Target: thioredoxin family protein from the Terrabacteria group.

Target sequence: MKKLMLGLAGVFALSGAFAQDTMMKSGYVEYSQKAFDSAVKMKRVLFFAASWCPSCRGADKDINSKLKTIPENLVIFKTDYDSQTALKTKYGITSQHTFVYVDAKGAALKKWSGGGLAEIVKAVDSMK

Starting antibody Fv, with the heavy and light chains each numbered sequentially: VH: EVQLQQSGPELVKPGASVKISCKASGYTFTDYAMHWVKQSHGKSLEWVGYTFAKYDITGYNQKFKSKATLTLDNSSRTAYMELRSLTSEDSAVYYCVRFDDSNSYKGFDYWGQGTTLTVSS VL: DIKMTQSPSSMYASLGERVTITCKASQGISGVVSWFQQKPGKSPKTLIYRASNLADGVPSRFSGSGSGQDYSLTISSLEYEDMGIYYCLQFSSDTGTFGAGTKLELK

Here is the predicted structure of the unmutated complex.
């Protein structure tokens, strides 16, 4: 991956850019474009959840009760199923309680429905 | 053959509590939320809340949060609704109903037969 | 809470007639709307889920439509066994709410 280690023409500038480019910590956060893009060096999973979905609320509770066990290189983005129309189109999301694990370019690596944190970790570990 | 079998009719005095049961069969009990619905005198239906065994969660309509306690027993595949501090306004038929929120999202798909509660002095 | 205003509250119709019952939500919703039929002394029976999908075993004369705030149930040609009370339900939020019901009676 020929990204991040770029910086040329003096503006490459030692911003310590390579060490400082990743500002996201592992965790479970609300989706925003800015947070998602800032976590490009992390493993990123979108969780499409709806407030009217009991199993989505169950998964939300599961992840929140286990925040300390989220791997250091993983960020999970709680993504509103009802309002995030562009993301649903991009990833072909047709139902609530759907997860998407993406690569550094934001392309889908794996998409699945159901489950909570254990299933997220399993999916991420299986895809290297 | 999904079946939801509710406990029989209840006649109780004001101020008492009652516990209504709903025994499920014909499916994996933990895979579906169990909801409760109140019907007053053949009129409007009101959603009370749910239990979901797989995730160990309970949700309530705020209107019923001080009136109802929803529980379940996985080993007997039974959901329970306890209604407390009963008044005549609690007289109704109460239904348990299975909720499908899978990717087909069928919502309420199987209803119990109803339990009639009469609160009278 | 999202209020579902169901119309009409009651109606008379003849066999073979096309019947339409409506529900209007107090705000736009995602279309998680169900329709139920209830006959005297019986539990409700699900007819339609997610606005337009026919539940298993429900005759094809039943259909549902709508989006946003406006939803409807249609019986294309009324049959005797269709008498009863019809309810809509929205569950596009964490609190489900029912319409007040429509009693359908034979003219």
């Amino acid at each position: 991956m020929k990204k991040l280690m770029l910086g040329l023409a003096g503006v490459f500038a030692l911003s310590g850019a390579f060490a400082q480019d990743t500002m996201m910590k592992s965790g479970y956060v609300e989706y925003s474009q800015k947070a998602f893009d800032s976590a490009v060096k992390m493993k990123r999973v979108l969780f499409f959840a709806a407030s009217w979905c009991p199993s989505c609320r169950g998964a939300d509770k599961d992840i929140n009760s286990k925040l300390k066990t989220i791997p250091e290189n993983l960020v999970i983005f709680k993504t509103d199923y009802d309002s995030q129309t562009a993301l649903k189109t991009k990833y072909g999301i047709t139902s609530q309680h759907t997860f998407v694990y993406v690569d550094a370019k934001g392309a889908a690596l794996k998409k699945w429905s159901g489950g909570g944190l254990a299933e997220i970790v399993k999916a991420v570990d299986s895809m290297k | 053959e999904v079946q939801l079998q509710q406990s029989g009719p209840e006649l109780v005095k004001p101020g008492a509590s009652v516990k209504i049961s709903c025994k499920a069969s014909g499916y994996t009990f933990t895979d579906y939320a169990m909801h409760w619905v109140k019907q007053s005198h053949g009129k409007s239906l009101e959603w009370v809340g749910y239990t979901f065994a797989k995730y160990d969660i309970t949700g309530y309509n705020q209107k019923f949060k001080s009136k109802a306690t929803l529980t379940l027993d996985n080993s007997s595949r039974t959901a329970y609704m306890e209604l407390r501090s009963l008044t005549s306004e609690d007289s109704a038929v109460y239904y348990c109903v299975r909720f499908d929120d899978s990717n087909s999202y069928k919502g309420f798909d199987y209803w119990g037969q109803g339990t009639t509660l009469t609160v009278s002095s | 809470d999202i209020k579902m205003t169901q119309s009409p509250s009651s109606m008379y119709a003849s066999l073979g007639e096309r019947v339409t019952i409506t529900c209007k939500a107090s705000q736009g919703i995602s279309g998680v709307v169900s329709w139920f039929q209830q006959k005297p002394g019986k539990s409700p029976k699900t007819l339609i889920y997610r606005a337009s999908n026919l539940a298993d075993g429900v005759p094809s004369r039943f259909s549902g439509s709508g989006s946003g705030q406006d939803y409807s149930l249609t019986i294309s040609s009324l049959e005797y066994e269709d008498m009863g009370i019809y309810y809509c339900l929205q569950f596009s939020s964490d609190t489900g709410t029912f319409g007040a019901g429509t009693k359908l009676e034979l003219k």

All structures here were predicted, and every binding outcome was inferred from them rather than measured.

## Trial 1: heavy 52

Heavy F52L left predicted binding essentially unchanged. Leucine lay against target P54 and S55 as the CDR-H2 phenylalanine had, suggesting that this contact did not require an aromatic ring. Heavy Y55 also reached target A59, and heavy D101 reached target C53, without evident benefit. The starting design remained the reference.

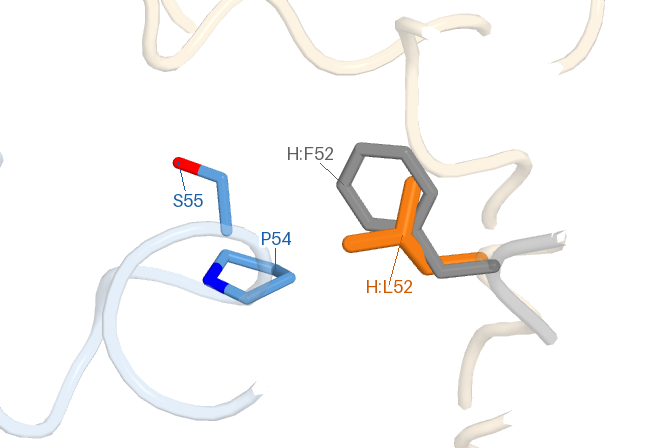
Heavy F52L beside target P54 and S55, with the old side chain gray, the new one orange and target residues blue. In every panel, a dashed line is a polar contact in that particular model; only those that persist from model to model count as bonds in the text.

## Trial 2: heavy 33, light 93

With heavy A33F and light S93R, predicted binding was much weaker. The small CDR-H1 alanine had rested on target P54, while the CDR-L3 serine had only grazed target S51 and W52. Either larger side chain may have crowded the interface, but the variant could not be placed reliably enough to tell.

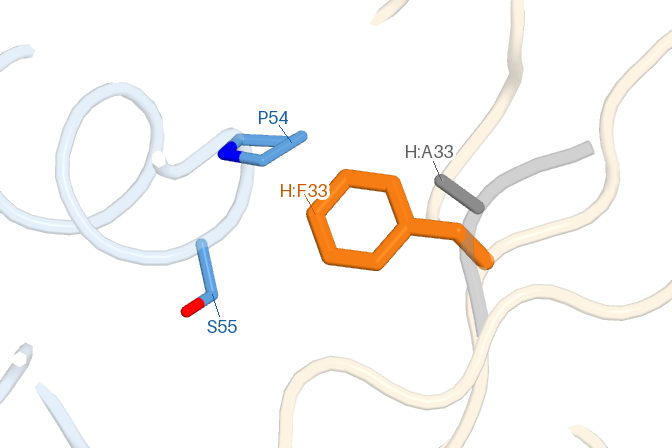
Heavy A33F with target P54 and S55.

## Trial 3: heavy 50, light 92 and 94

Heavy Y50F, light S92F and light D94N together reduced predicted binding. In the reference, heavy Y50 touched target P54, light S92 skimmed target S51, W52 and D82, and light D94 formed a salt bridge with target R57. The replacements removed hydroxyls, added bulk and neutralized the bridging charge. Without a dependable pose, the cause remained open.

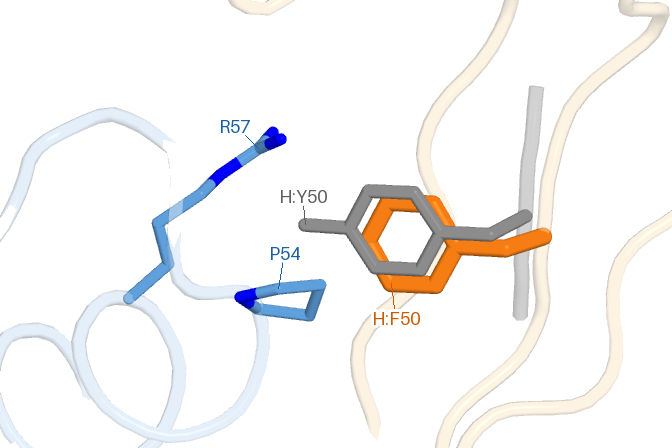
Heavy Y50F near target P54 and R57.

## Trial 4: heavy 33, 55 and 57

The combination of heavy A33V, Y55Q and I57E was far inferior by the score. Heavy A33 had contacted target P54, heavy Y55 had covered target S55 and G58, and heavy I57 had leaned on target R57 and K61. No reliable complex emerged, despite the acid introduced near those basic residues. Losing nonpolar surface in CDR-H2 was one plausible cause, and crowding by valine another.

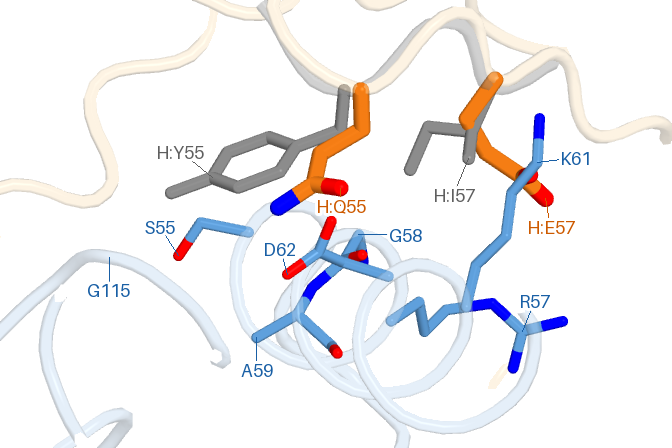
Heavy Y55Q and I57E laid onto the reference pose, near target S55, R57, G58 and K61.

## Trial 5: heavy 103

Predicted binding was about the same after heavy N103S. The CDR-H3 asparagine had only brushed target S95, and serine made similarly faint contact with target S95 and S113. Exchanging polar side chains at this fringe apparently mattered little, and the replacement was not kept.

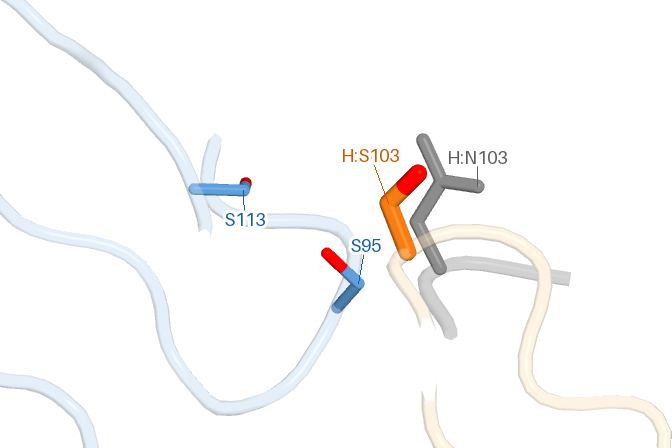
Heavy N103S beside target S95 and S113.

## Trial 6: heavy 101 and 105, light 94

Heavy D101Y, heavy Y105H and light D94S sharply reduced predicted binding. Heavy D101 had sat against target P54 and S55, hydrogen bonding to the serine's side chain and backbone and, through its own backbone, to target Q96. Heavy Y105 had touched target W52 and Q96, and light D94 had paired with target R57.

Aspartate suits the exposed backbone amides at the start of a helix, a role tyrosine would struggle to fill. That explanation was tentative, since the pose was uncertain and the replacements came together.

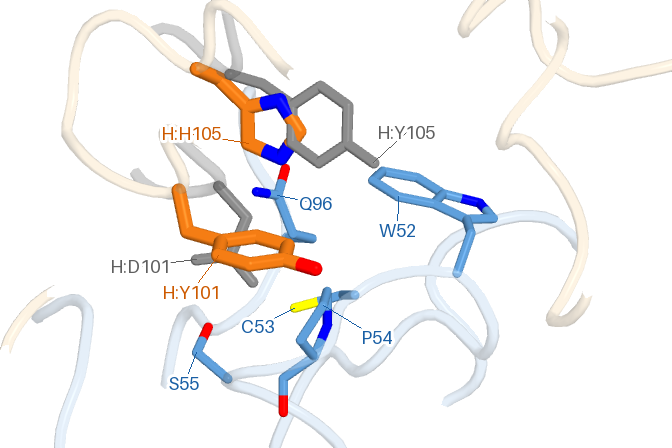
Heavy D101Y and Y105H laid onto the reference pose, with target W52, C53, P54, S55 and Q96.

## Trial 7: heavy 99, light 93

With heavy F99E and light S93Y, predicted binding was stronger. Glutamate preserved the phenylalanine's contact with target P54. Light Y93 made a backbone hydrogen bond to target S51, which serine had scarcely reached. Heavy Y55 gained contact with target A59, while heavy Y105 lost target Q96.

Better seating of CDR-L3 may have helped, though neither replacement was tested alone. Both were carried into the new reference.

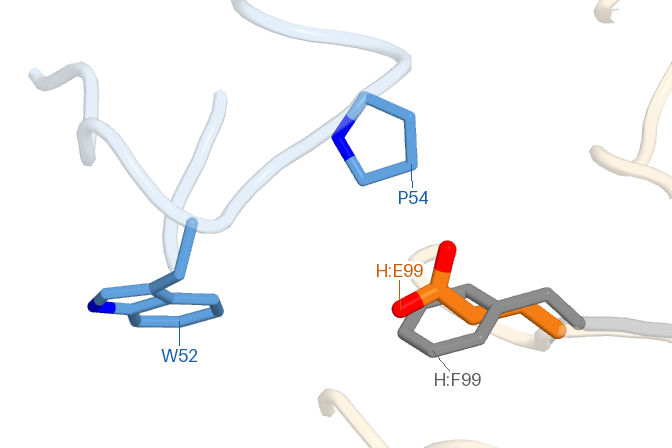
Heavy F99E with target W52 and P54.

## Trial 8: heavy 56, light 30

Pairing heavy D56W with light S30K weakened predicted binding. The backbone hydrogen bond from heavy D56 to target K61 disappeared, and tryptophan found no lasting partner. Light 30 in CDR-L1 exchanged glancing contacts with target W52 and D82 for a salt bridge to target D80.

Elsewhere, heavy E99 bridged to target R57, and heavy Y105 gained contact with target P54 and a hydrogen bond to the target W52 backbone. However, heavy A33 and Y50 both left target P54, and heavy Y50 lost a hydrogen bond to target R57. The losses apparently outweighed the new interactions.

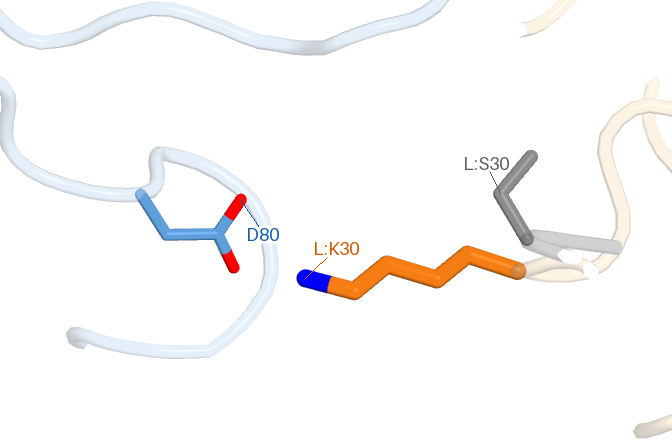
Light S30K and target D80, with the old binder laid onto the new pose.

## Trial 9: heavy 50

Heavy Y50I alone made predicted binding much weaker. The tyrosine had rested on target P54 and hydrogen bonded to target R57. Isoleucine lacks both its reach and its hydroxyl, which probably mattered, although the variant gave no trustworthy pose to inspect.

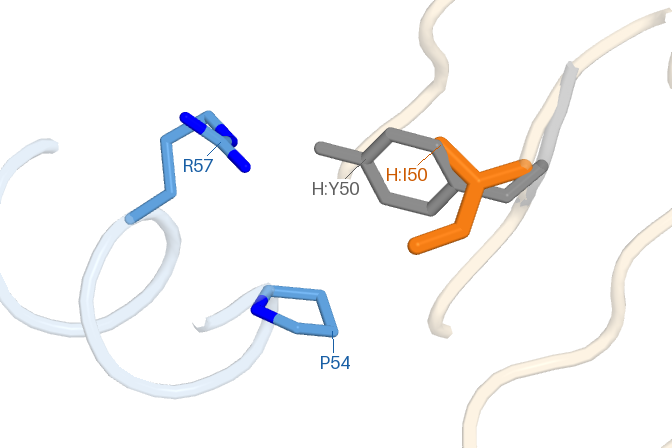
Heavy Y50I laid onto the reference pose beside target P54 and R57.

## Trial 10: heavy 103 and 105, light 94

A variant carrying heavy N103Y, heavy Y105W and light D94T was far inferior by the score. In the reference, heavy N103 grazed target S95, heavy Y105 lay against target W52, and light D94 touched target R57. The larger CDR-H3 side chains may not have fitted, but the complex was too uncertain to single out any replacement.

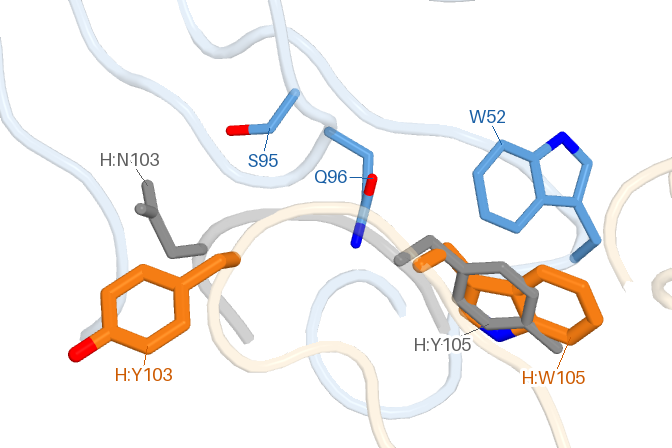
Heavy N103Y and Y105W with target W52, S95 and Q96.

## Trial 11: heavy 55

Heavy Y55W improved predicted binding. Tyrosine had contacted target S55, G58, A59 and H97 and hydrogen bonded to the backbone of target G115. Tryptophan gave up that bond but kept the packing and extended it to target D62, G115 and G116. Heavy I57 lost contact with target G58.

Glycine and alanine leave backbone exposed, so this patch plausibly suited a broad, flat ring. The replacement joined the reference.

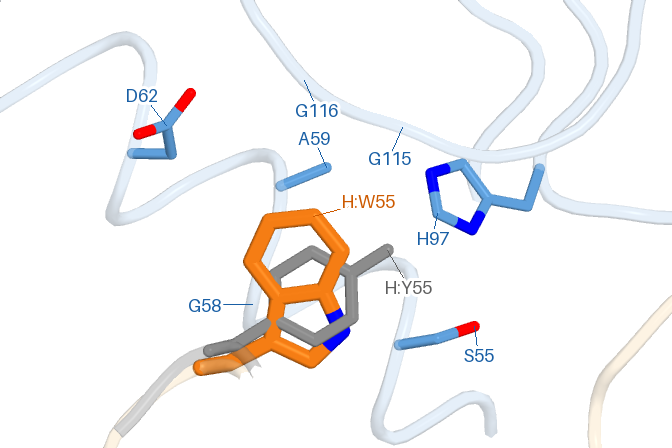
Heavy Y55W among target S55, G58, A59, D62, H97, G115 and G116.

## Trial 12: light 30

Predicted binding was reduced by light S30E. Serine had hydrogen bonded to target W52 in this reference, whereas glutamate sat against the similarly charged target D82. Light D94 also lost contact with target R57. Repulsion and the missing hydrogen bond were likely contributors.

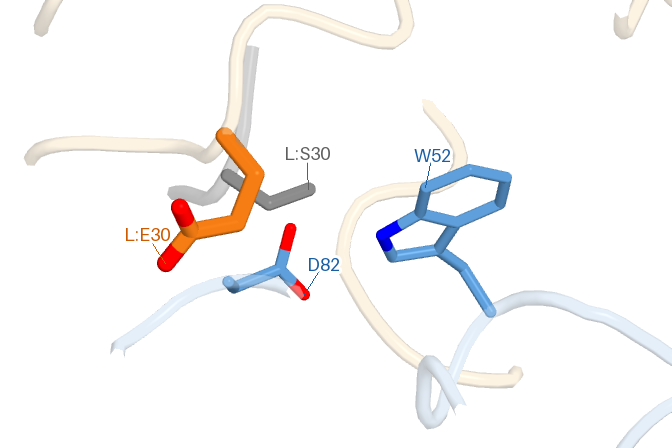
Light S30E beside target W52 and D82.

## Trial 13: heavy 55, light 93

Heavy W55T with light Y93H was inferior by the score. Of the patch tryptophan had covered, threonine retained only target S55. Light H93 lost the backbone hydrogen bond to target S51 and made no consistent contact.

The pose shifted, bringing heavy I57 to target G58, light V32 to target S51 and light R50 to target W52, while light D94 left target R57. The added contacts apparently did not compensate for the smaller side chains.

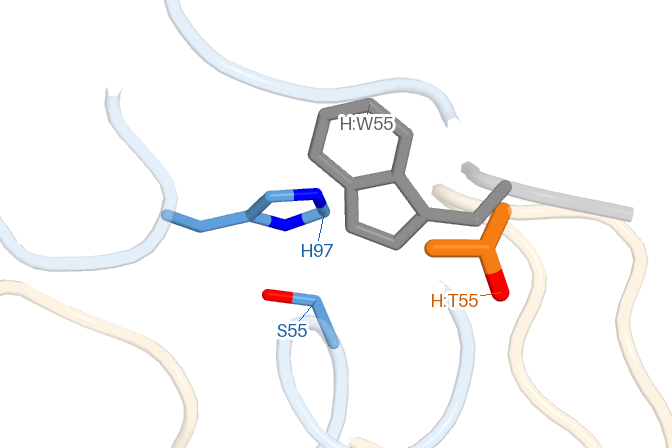
Heavy W55T with target S55 and H97, the old binder laid onto the new pose.

## Trial 14: heavy 55

After heavy W55I, predicted binding was much weaker. Isoleucine reached only target G58, leaving the rest of tryptophan's patch, and light D94 lost target R57. Heavy I57 gained target G58, light V32 gained target S51, and the heavy T58 backbone hydrogen bonded to target K61. This isolated replacement suggested that hydrophobicity alone was insufficient at heavy 55 and that the ring's breadth mattered.

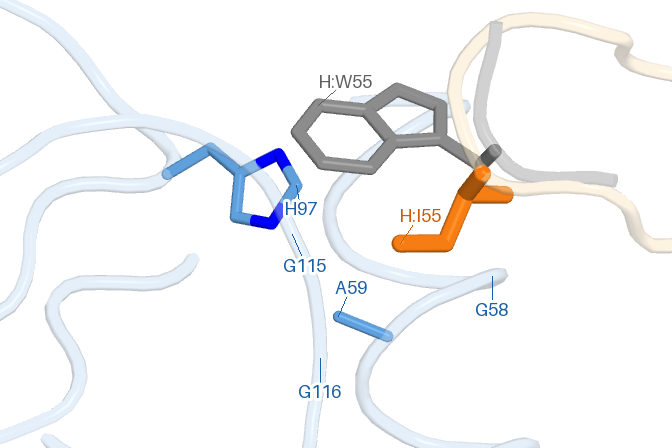
Heavy W55I with target G58, A59, H97, G115 and G116, the old binder laid onto the new pose.

## Trial 15: heavy 57, light 91 and 96

Together, heavy I57W, light F91I and light G96D strengthened predicted binding. Heavy I57 had touched target R57; in a shifted pose, tryptophan instead covered target S55, G58, A59, D62, H97 and G115. Heavy W55 gave up target G58, A59 and D62 and reached target G114, so the tryptophans shared the glycine-rich surface.

Light 91 went from grazing target W52 to resting on target R57, while light 96 had no persistent contact before or after. Light V32 gained target S51, and light R50 gained target W52. Wider aromatic coverage was a plausible benefit, but no replacement was isolated. All three entered the reference.

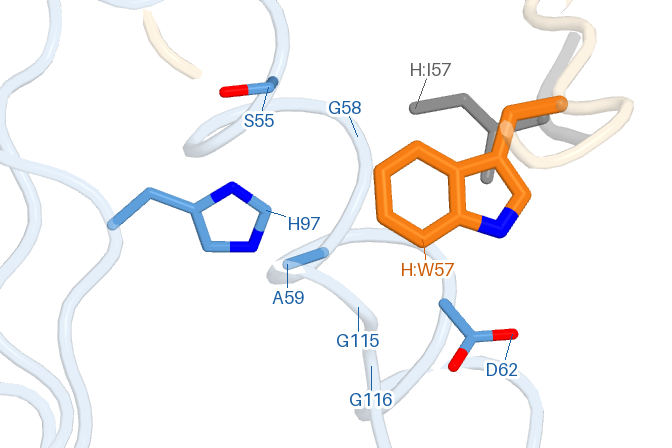
Heavy I57W near target G58, A59, D62, H97 and G115, with the old binder laid onto the new pose.

## Trial 16: heavy 52 and 102, light 91

Heavy F52M, heavy S102Y and light I91V greatly reduced predicted binding. Methionine still touched target P54 and S55, and valine still touched target R57. Heavy Y102 kept the backbone hydrogen bond to target Q96 and added contacts with target C53 and S55.

Heavy D101, however, lost its backbone bond to target Q96, and light V32 left target S51. Tyrosine may have disturbed its CDR-H3 neighbor, but these modest changes did not explain the size of the drop.

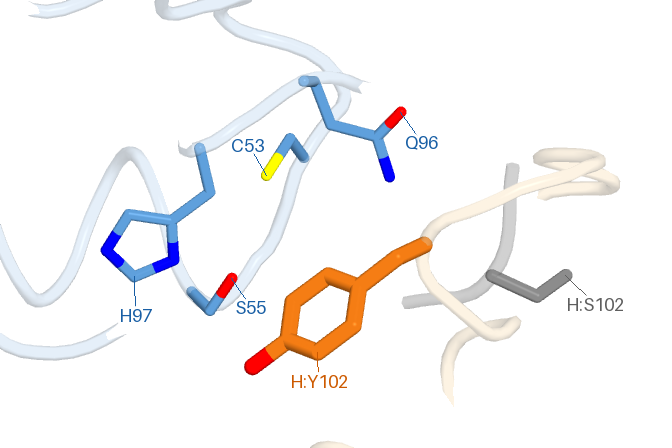
Heavy S102Y with target C53, S55, Q96 and H97.

## The resulting design

The best design came from trial 15 and was far superior to the start by the score, with a confidently predicted interface. It carried heavy Y55W, I57W and F99E, and light F91I, S93Y and G96D.

Final sequence: VH: EVQLQQSGPELVKPGASVKISCKASGYTFTDYAMHWVKQSHGKSLEWVGYTFAKWDWTGYNQKFKSKATLTLDNSSRTAYMELRSLTSEDSAVYYCVREDDSNSYKGFDYWGQGTTLTVSS VL: DIKMTQSPSSMYASLGERVTITCKASQGISGVVSWFQQKPGKSPKTLIYRASNLADGVPSRFSGSGSGQDYSLTISSLEYEDMGIYYCLQISYDTDTFGAGTKLELK

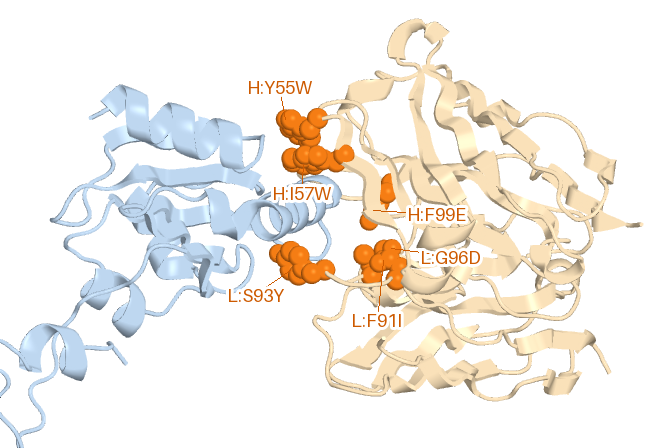
The whole final complex, with the target pale blue, the binder pale orange and side chains that differ from the start as orange spheres.

## What the predictions favored

The predictions favored broad aromatic side chains over the surface around target G58, A59, H97 and G115. Tryptophan at heavy 55 had the clearest support, while tryptophan at heavy 57 was supported only in combination.

Around target P54 and S55, the favored design kept a small alanine at heavy 33, a hydrophobic residue at heavy 52 and a hydrogen-bonding aspartate at heavy 101. The backbones of heavy D101 and S102 held target Q96. Tyrosine was preferred at heavy 50, where it finally lay against target K61.

In that model, target R57 met an acid at heavy 99 and nonpolar surface from light I91 and Y93. Heavy Y105, light V32 and light R50 surrounded target W52, and light R50 also formed a salt bridge with target D82.

Single replacements argued against isoleucine at heavy 50 or 55, and against glutamate at light 30 near target D82. More tentatively, because they were tested only in combinations, the predictions disfavored added bulk at heavy 33, at heavy 56 and along CDR-H3 at heavy 101, 102, 103 and 105.